Biochemist: The target is a TerB family tellurite resistance protein from a Flavobacteriales bacterium: MSDWTKTDFMAYLLFYAAKTDLKVTEDELAIISENVDAETVSSIEKEINADNDIERIDKINSYVKENKCSEEEIDNLLEEIKKIYEADGKFDRLERMTFSFLRKTL

The starting minibinder is: SDEDEEYELTKKFFIGFGKMEAIKAKADKKGEKDPKKLEKSFKKSEKILNDIIDEIGEEFKESDDEDAEDLVLTLRNKVKNYKLKVLKN

This is the structural model for those sequences.
Amino acid sequence: MSDWTKTDFMAYLLFYAAKTDLKVTEDELAIISENVDAETVSSIEKEINADNDIERIDKINSYVKENKCSEEEIDNLLEEIKKIYEADGKFDRLERMTFSFLRKTL
Amino acid sequence: SDEDEEYELTKKFFIGFGKMEAIKAKADKKGEKDPKKLEKSFKKSEKILNDIIDEIGEEFKESDDEDAEDLVLTLRNKVKNYKLKVLKN
């Protein structure tokens, strides 16, 4: 299903986490951009903005099903997601619900 | 387990929200501009989402009673704000 590289998947997942509040802040974008090149950031942002939540979940699950991430790779992804949620100094209950959901998905 | 139930309810919410987004996308393809017709088309999906939000509140209250009410409010606001955004234009 997915033609994503591992970098594409990381970017998509970080954007997915950031969009929990319906918009991506400058601080969140900076965190994504520290790990991902500008071309990938631009391409993936366009892709996720065109997707609905059904499509987003399907794409994430398809990648995880077809690509075995090591335990270290998963831990790194979850740490970056946590940085997204902590960008404004809070980790609210909706973000904790979404984080737990993503952890179990991966 | 409680963790499995929270996962399934969370998934239900995101899928339900995605169905609401899909209704908007379908209306855009048809060129529908009447906000009353669009609001009417959301009625069933909005009810399903509110029922899912109620279930989330009950499950999370049993697991973590400090934040369950804030979560419910946040989720209701997410649905309401999306609807308001798409009905404006």
């Amino acid at each position: 299903m997915s033609d994503w590289t591992k970098t594409d998947f990381m970017a998509y997942l970080l954007f997915y986490a950031a969009k929990t509040d319906l918009k991506v802040t400058e601080d969140e974008l900076a965190i994504i951009s520290e790990n991902v090149d500008a071309e990938t950031v631009s391409s993936i942002e366009k892709e996720i903005n065109a997707d609905n939540d059904i499509e987003r979940i399907d794409k994430i699950n398809s990648y995880v099903k077809e690509n075995k991430c090591s335990e270290e790779e998963i831990d790194n992804l979850l740490e970056e997601i946590k940085k997204i949620y902590e960008a404004d100094g809070k980790f609210d209950r909706l973000e904790r619900m979404t984080f737990s959901f993503l952890r179990k998905t991966l | 387990s409680d963790e499995d139930e929270e996962y399934e309810l969370t998934k239900k919410f995101f899928i339900g929200f995605g169905k609401m987004e899909a209704i908007k996308a379908k209306a855009d393809k048809k060129g529908e501009k009447d906000p009353k017709k669009l609001e009417k088309s959301f009625k069933k999906s909005e009810k399903i989402l509110n029922d899912i939000i109620d279930e989330i509140g009950e499950e999370f209250k049993e697991s973590d009673d400090e934040d369950a009410e804030d979560l419910v409010l946040t989720l209701r606001n997410k649905v309401k704000n999306y609807k308001l955004k798409v009905l404006k234009n």

Structural biologist: Every structure and outcome here is a computed prediction, plausible but never measured.

Biochemist: The first trial is Asp4Tyr+Thr10Trp+Lys11Phe, in the binder's first helix. Asp4 forms a salt bridge with target Lys104, Thr10 meets target Met97 and Phe101, and Lys11 also lies against that Phe101. Is this a better binder than the starting design?

Structural biologist: No, it's predicted to be far poorer, with no reliable placement on the target. Three aromatic rings may overcrowd the surface, and Tyr4 cannot form the salt bridge, but their effects can't be separated.

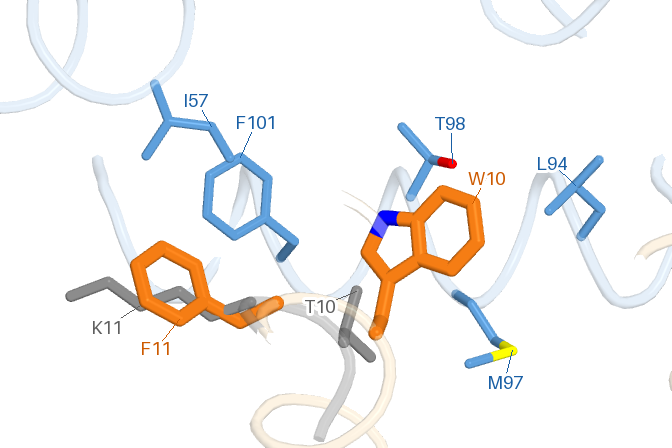
Thr10Trp and Lys11Phe near target Met97 and Phe101, with old side chains gray, new ones orange and target residues blue. Each close-up shows one of several predicted models, with close polar atoms joined by dashes; the text goes by what most predictions agree on, which may be fewer bonds.

Biochemist: Take Glu3Gln+Tyr7Ser+Phe14Tyr. Glu3 grazes target Lys104, Tyr7 rests against target Phe101 and Lys104, and Phe14 sits among target Ile57, Thr98 and Phe101. Is binding lower or higher?

Structural biologist: Lower, by prediction. Ser7 no longer reaches target Phe101. Tyr14 hydrogen-bonds to target Thr98 and meets Asp53, but leaves Ile57 and Phe101. One polar bond probably doesn't repay so much lost hydrophobic contact.

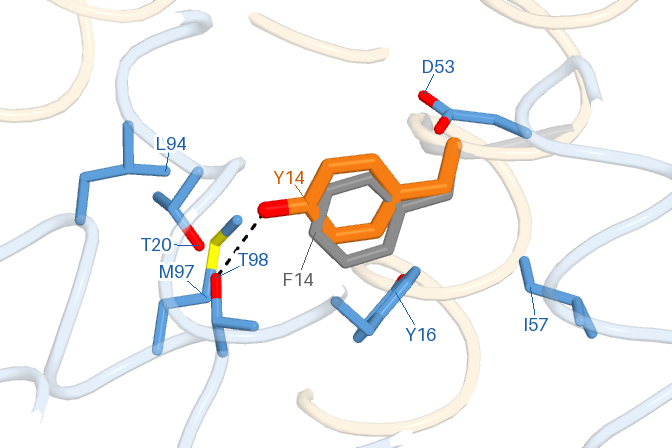
Phe14Tyr with target Asp53, Ile57 and Thr98.

Biochemist: Suppose I'm considering ordering Phe14Leu+Leu71Gln. Phe14 has the neighbours just described, and Leu71, in the third helix, touches target Arg93, Leu94 and Met97. Does it bind better or worse?

Structural biologist: Worse; predicted binding drops sharply. Leu14 loses target Thr98, while Gln71 gives up Met97 and hydrogen-bonds to the backbone of target Arg93 and Leu94. Binder Asp67 also loses its salt bridge to target Arg96. New polar contacts to that Arg93 apparently can't make up for a thinner hydrophobic centre.

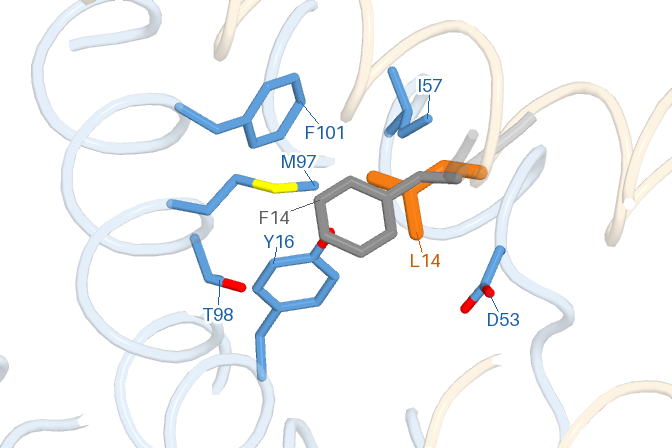
Phe14Leu with target Asp53, Ile57, Thr98 and Phe101.

Biochemist: In Gly18Ala+Lys19Leu, Gly18 skims target Asn52, Asp53 and Ile54, and Lys19 just brushes that Ile54. Is the variant tighter or looser?

Structural biologist: Much looser in the prediction, which finds no convincing complex. Glycine lets a helix approach closely, so even an added methyl group might obstruct it.

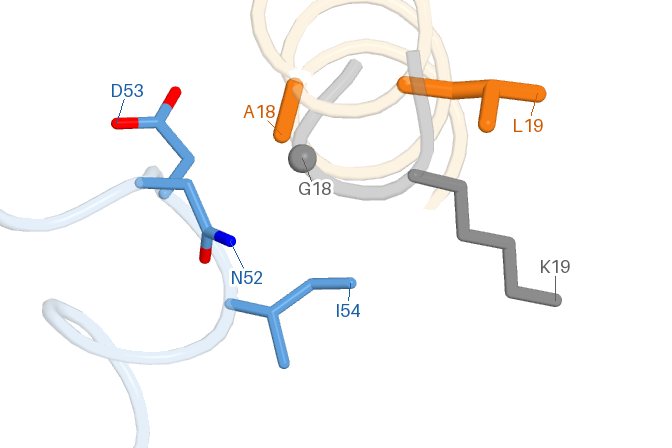
Gly18Ala and Lys19Leu beside target Asn52, Asp53 and Ile54.

Biochemist: Does Lys19Leu+Ala22Val make a better or a worse binder? Ala22 has only a glancing contact with target Asn52.

Structural biologist: A worse one, as modelled. Leu19 settles against target Ile54 and Val22 grazes Asn52 and Ile54, which doesn't explain the drop. The complex does survive with Leu19, casting suspicion on Gly18Ala in the previous trial.

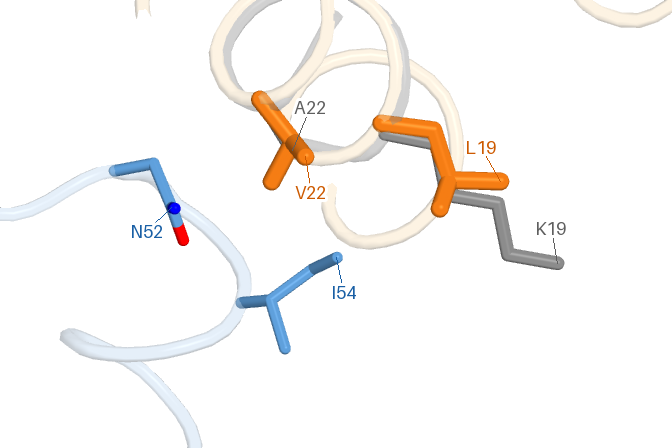
Lys19Leu and Ala22Val beside target Asn52 and Ile54.

Biochemist: Asp70Glu+Asn81Lys changes two third-helix residues with no lasting target contact. Is it a better binder than the running best, still the starting design?

Structural biologist: Yes, it's predicted to be better, and becomes the running best. Glu70 reaches target Arg93, Lys81 forms a salt bridge with target Asp21, and binder Leu75 picks up target Leu94. Both longer side chains meet an opposite charge, so either could contribute.

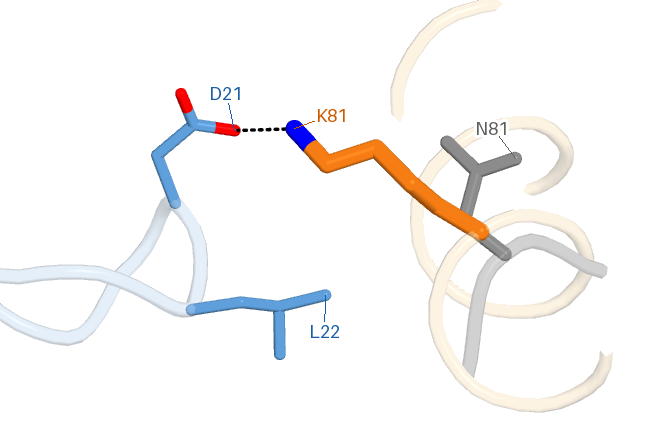
Asn81Lys with target Asp21 and Leu22.

Biochemist: In Ile15Leu+Glu59Lys, Ile15 touches target Ile54, while Glu59, in the second helix, has no steady partner on the target. Is binding lower or higher?

Structural biologist: Predicted binding is higher, and both swaps carry forward. Leu15 spans target Ile54 and Ile57, while Lys59 stays clear. The extra hydrophobic contact or the reversed charge may help; this trial can't say which.

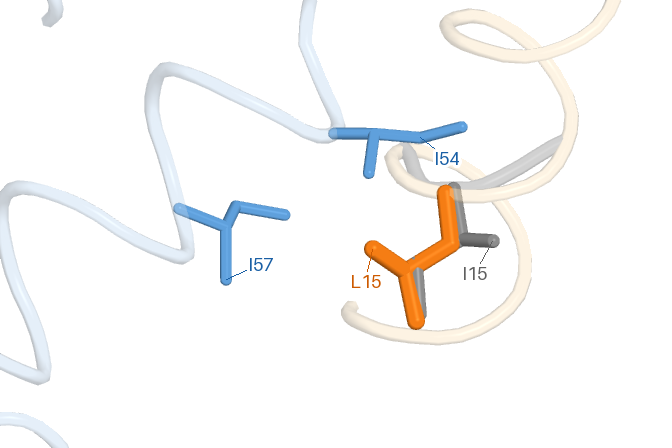
Ile15Leu with target Ile54 and Ile57.

Biochemist: Say I order Leu15Ile+Ala22Asn+Tyr82Val. Leu15 covers those two isoleucines, Ala22 skims target Asn52, and Tyr82 brushes target Leu22. Better or worse?

Structural biologist: Far worse, computationally. Asn22 hydrogen-bonds to target Asn52, but Ile15 only grazes Ile54 and Val82 loses touch. Elsewhere, binder Glu21, Glu70 and Lys78 lose target Arg56, Arg93 and Leu22, respectively. Such scattered losses suggest the whole binder sits less snugly.

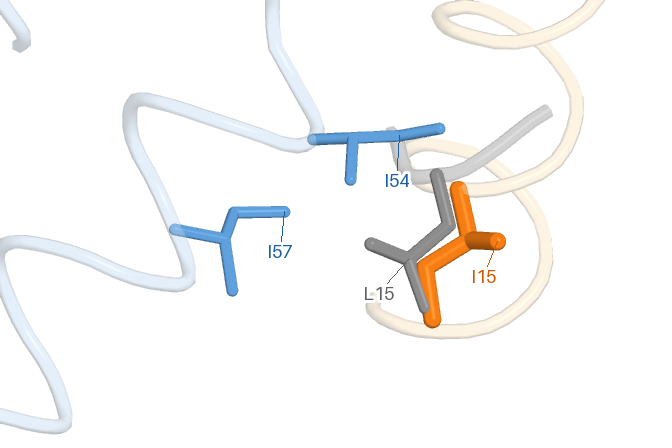
Leu15Ile with target Ile54 and Ile57.

Biochemist: Consider Asp67Trp+Lys78Glu. Asp67, in a loop, touches target Arg93 and pairs with Arg96. Lys78 hydrogen-bonds to the backbone of target Thr20 and lies along Leu22. Tighter or looser than the running best?

Structural biologist: Looser, the model predicts. Trp67 touches both arginines but offers no countercharge, and Glu78 moves to target Leu94. Binder Asp65 also loses a salt bridge to target Arg93. The lost pairings are a likely cause, and glutamate can't stand in for lysine as a hydrogen-bond donor.

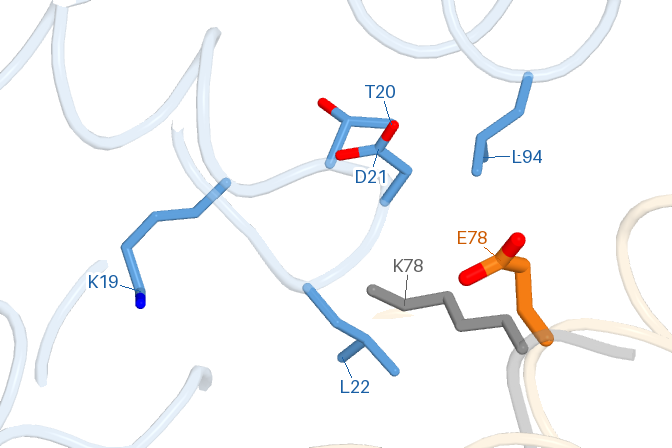
Lys78Glu with target Thr20, Asp21, Leu22 and Leu94.

Biochemist: What about Phe14Pro+Lys88Asn? Phe14 still meets target Ile57, Thr98 and Phe101, while Lys88 holds no steady contact. A better or a worse binder?

Structural biologist: A much worse one by prediction, without a trustworthy bound arrangement. Proline is the likelier cause, since it removes the ring and tends to break a helix.

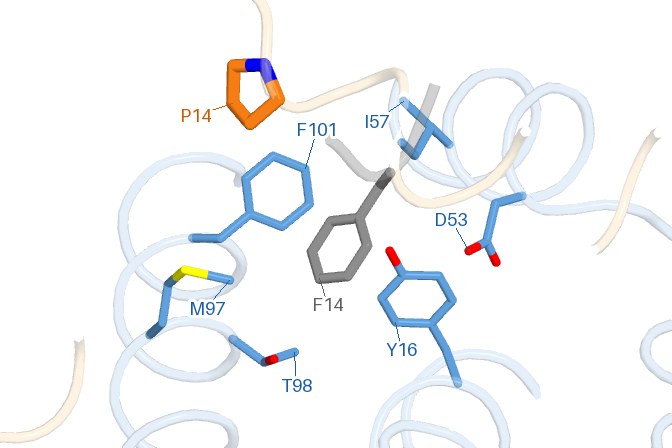
Phe14Pro, laid onto the earlier design's pose, with target Ile57, Thr98 and Phe101.

Biochemist: In Leu15Ile+Ser63Asn, Leu15 contacts target Ile54 and Ile57, and Ser63 has no regular target partner. Is this better than the running best?

Structural biologist: No, they're predicted to be on par, so the running best stays. Ile15 keeps only target Ile54, and Asn63 gains nothing. Leucine's extra reach therefore seems dispensable, and the large drop with Leu15Ile+Ala22Asn+Tyr82Val probably owed more to the other two swaps.

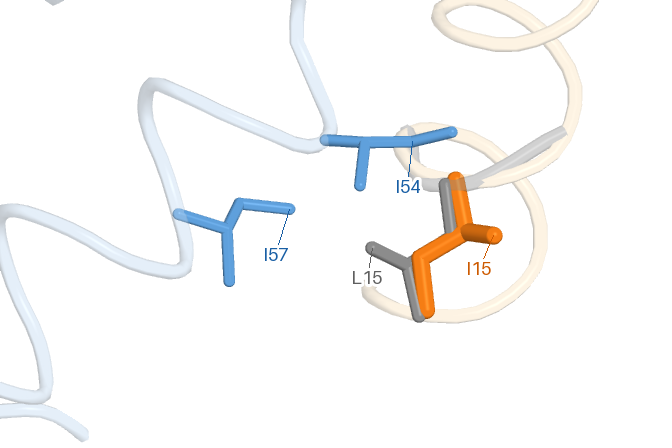
Leu15Ile with target Ile54 and Ile57.

Biochemist: Glu69Asp+Thr74Ala+Val86Ala lies in the third helix, and of the three only Thr74 steadily touches the target, at Leu94. Is binding lower or higher?

Structural biologist: Higher in the prediction, making this the running best. Ala74 keeps target Leu94, the other two stay out of contact, and binder Phe60 loses target Met97. The contacts don't explain the gain, though alanine favors helices more than threonine or valine does.

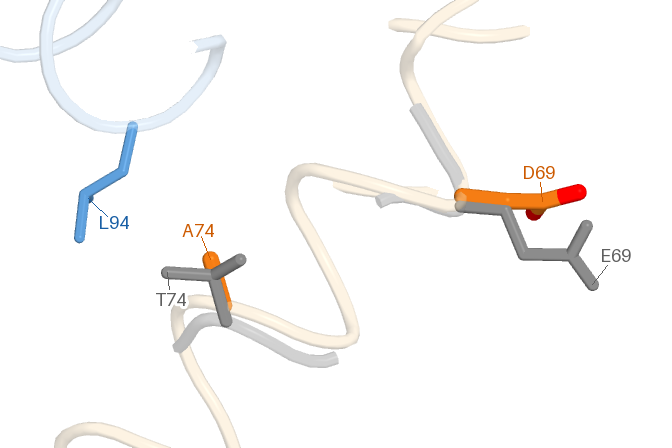
Thr74Ala and Glu69Asp, with target Leu94.

Biochemist: If I order Lys11Trp+Leu75Met, will it bind better or worse? Lys11 lies against target Phe101, and Leu75 against target Leu94 and Met97.

Structural biologist: Worse; expected binding falls. Trp11 adds target Ile57, but binder Leu15 loses that same residue, and Met75 lets go of target Leu94. Despite some gains elsewhere, the big ring may be mostly displacing a neighbour.

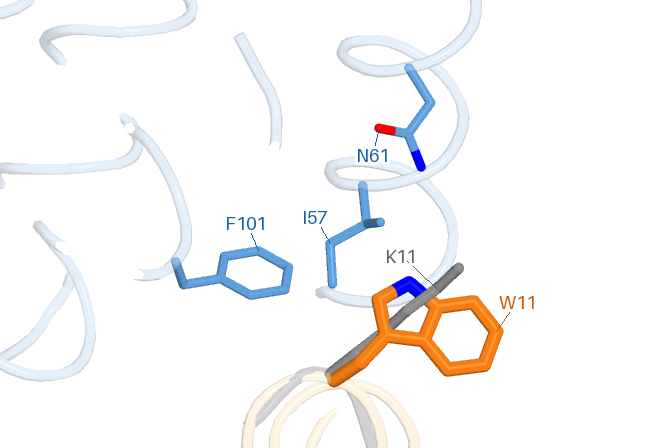
Lys11Trp with target Ile57, Asn61 and Phe101.

Biochemist: For Leu71Phe+Lys81Leu, Leu71 sits against target Arg93, Leu94 and Met97, while Lys81 pairs with target Asp21 and touches Leu22. Tighter or looser?

Structural biologist: Predicted to be far looser, with no dependable binding position. Phenylalanine may be too bulky for leucine's place, and Leu81 cannot form the salt bridge.

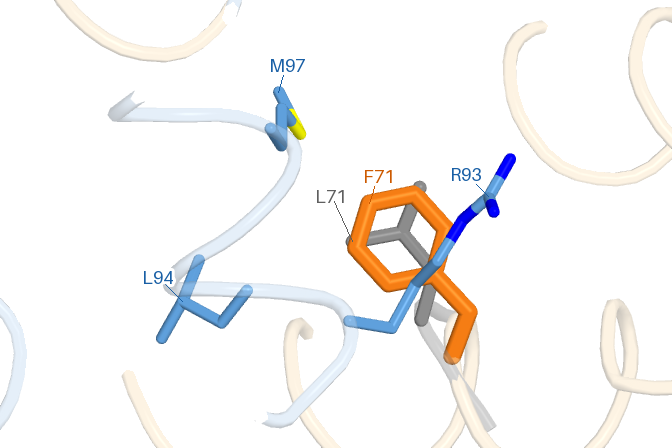
Leu71Phe with target Arg93, Leu94 and Met97.

Biochemist: Does Tyr7Met+Tyr82Lys give a better or a worse binder? Tyr7 rests against target Phe101 and Lys104, and Tyr82 just reaches target Leu22.

Structural biologist: A worse one, as computed. Met7 keeps both partners and adds target Ser100, Lys82 still grazes target Leu22, and binder Leu15 loses target Ile57. That offers little explanation, though a flat ring may suit target Phe101 better than a flexible chain.

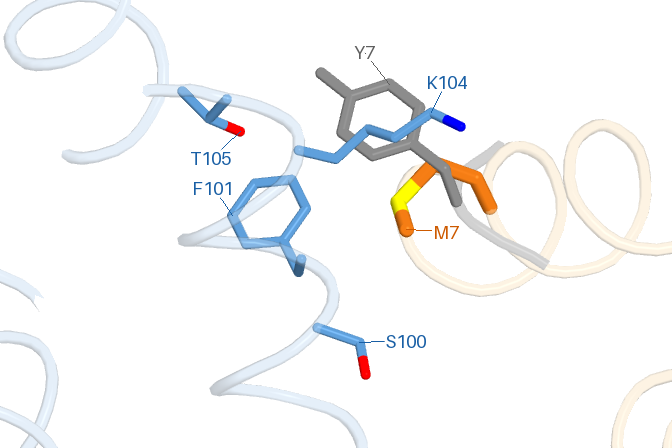
Tyr7Met with target Ser100, Phe101 and Lys104.

Biochemist: In Phe60Asp+Lys81Ile+Tyr82Leu, Phe60 leans on target Arg93, Lys81 engages target Asp21 and Leu22, and Tyr82 skims that Leu22. Is it better than the running best?

Structural biologist: No, it's predicted to be poorer. Asp60 gains a salt bridge to target Arg93, but Ile81 keeps only target Leu22 and Leu82 loses contact. Trading one salt bridge for another while shedding two aromatic rings seems a net loss.

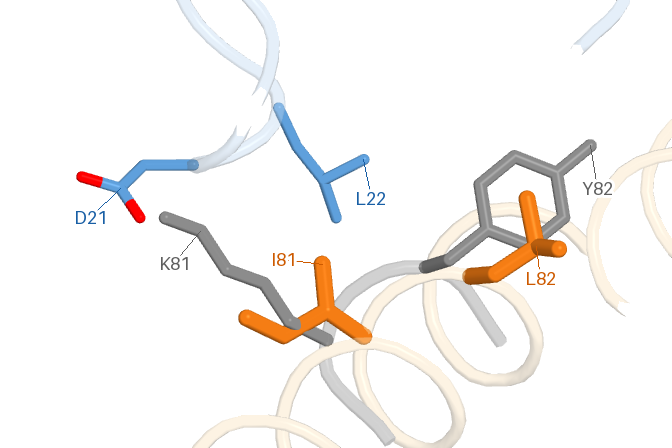
Lys81Ile and Tyr82Leu with target Asp21 and Leu22.

Biochemist: Which design is best overall?

Structural biologist: The one carrying Ile15Leu+Glu59Lys+Glu69Asp+Asp70Glu+Thr74Ala+Asn81Lys+Val86Ala. It has a confidently modelled interface and is predicted to bind far better than the start: SDEDEEYELTKKFFLGFGKMEAIKAKADKKGEKDPKKLEKSFKKSEKILNDIIDEIGEKFKESDDEDADELVLALRNKVKKYKLKALKN

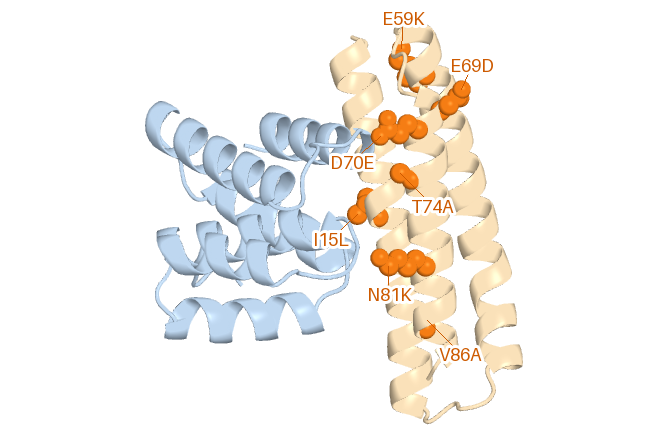
The final complex, with the target pale blue, the binder pale orange and side chains that differ from the start as orange spheres.

Biochemist: So what does this target want from a binder?

Structural biologist: The predictions favor a closely fitted hydrophobic centre. Binder Phe14 sits among target Ile57, Thr98 and Phe101, with Tyr7, Thr10 and Lys11 also covering that Phe101. Binder Leu71 and Leu75 cover target Leu94 and Met97, where alanine suffices at binder position 74. Leucine or isoleucine at binder position 15 serves for target Ile54.

Around that centre, they favor complementary charges: binder Asp65, Asp67 and Glu70 toward target Arg93 and Arg96, binder Glu21 toward target Arg56, and binder Asp4 toward target Lys104. Binder Lys78 and Lys81 suit the target loop around Asp21 and Leu22.

The swaps came in groups, so individual blame is uncertain. Still, the predictions argue against enlarging binder Gly18 or Ala22, crowding large rings into positions 10, 11 or 71, replacing Phe14 or the tyrosines at 7 and 82, and trading hydrophobic contact for an extra hydrogen bond.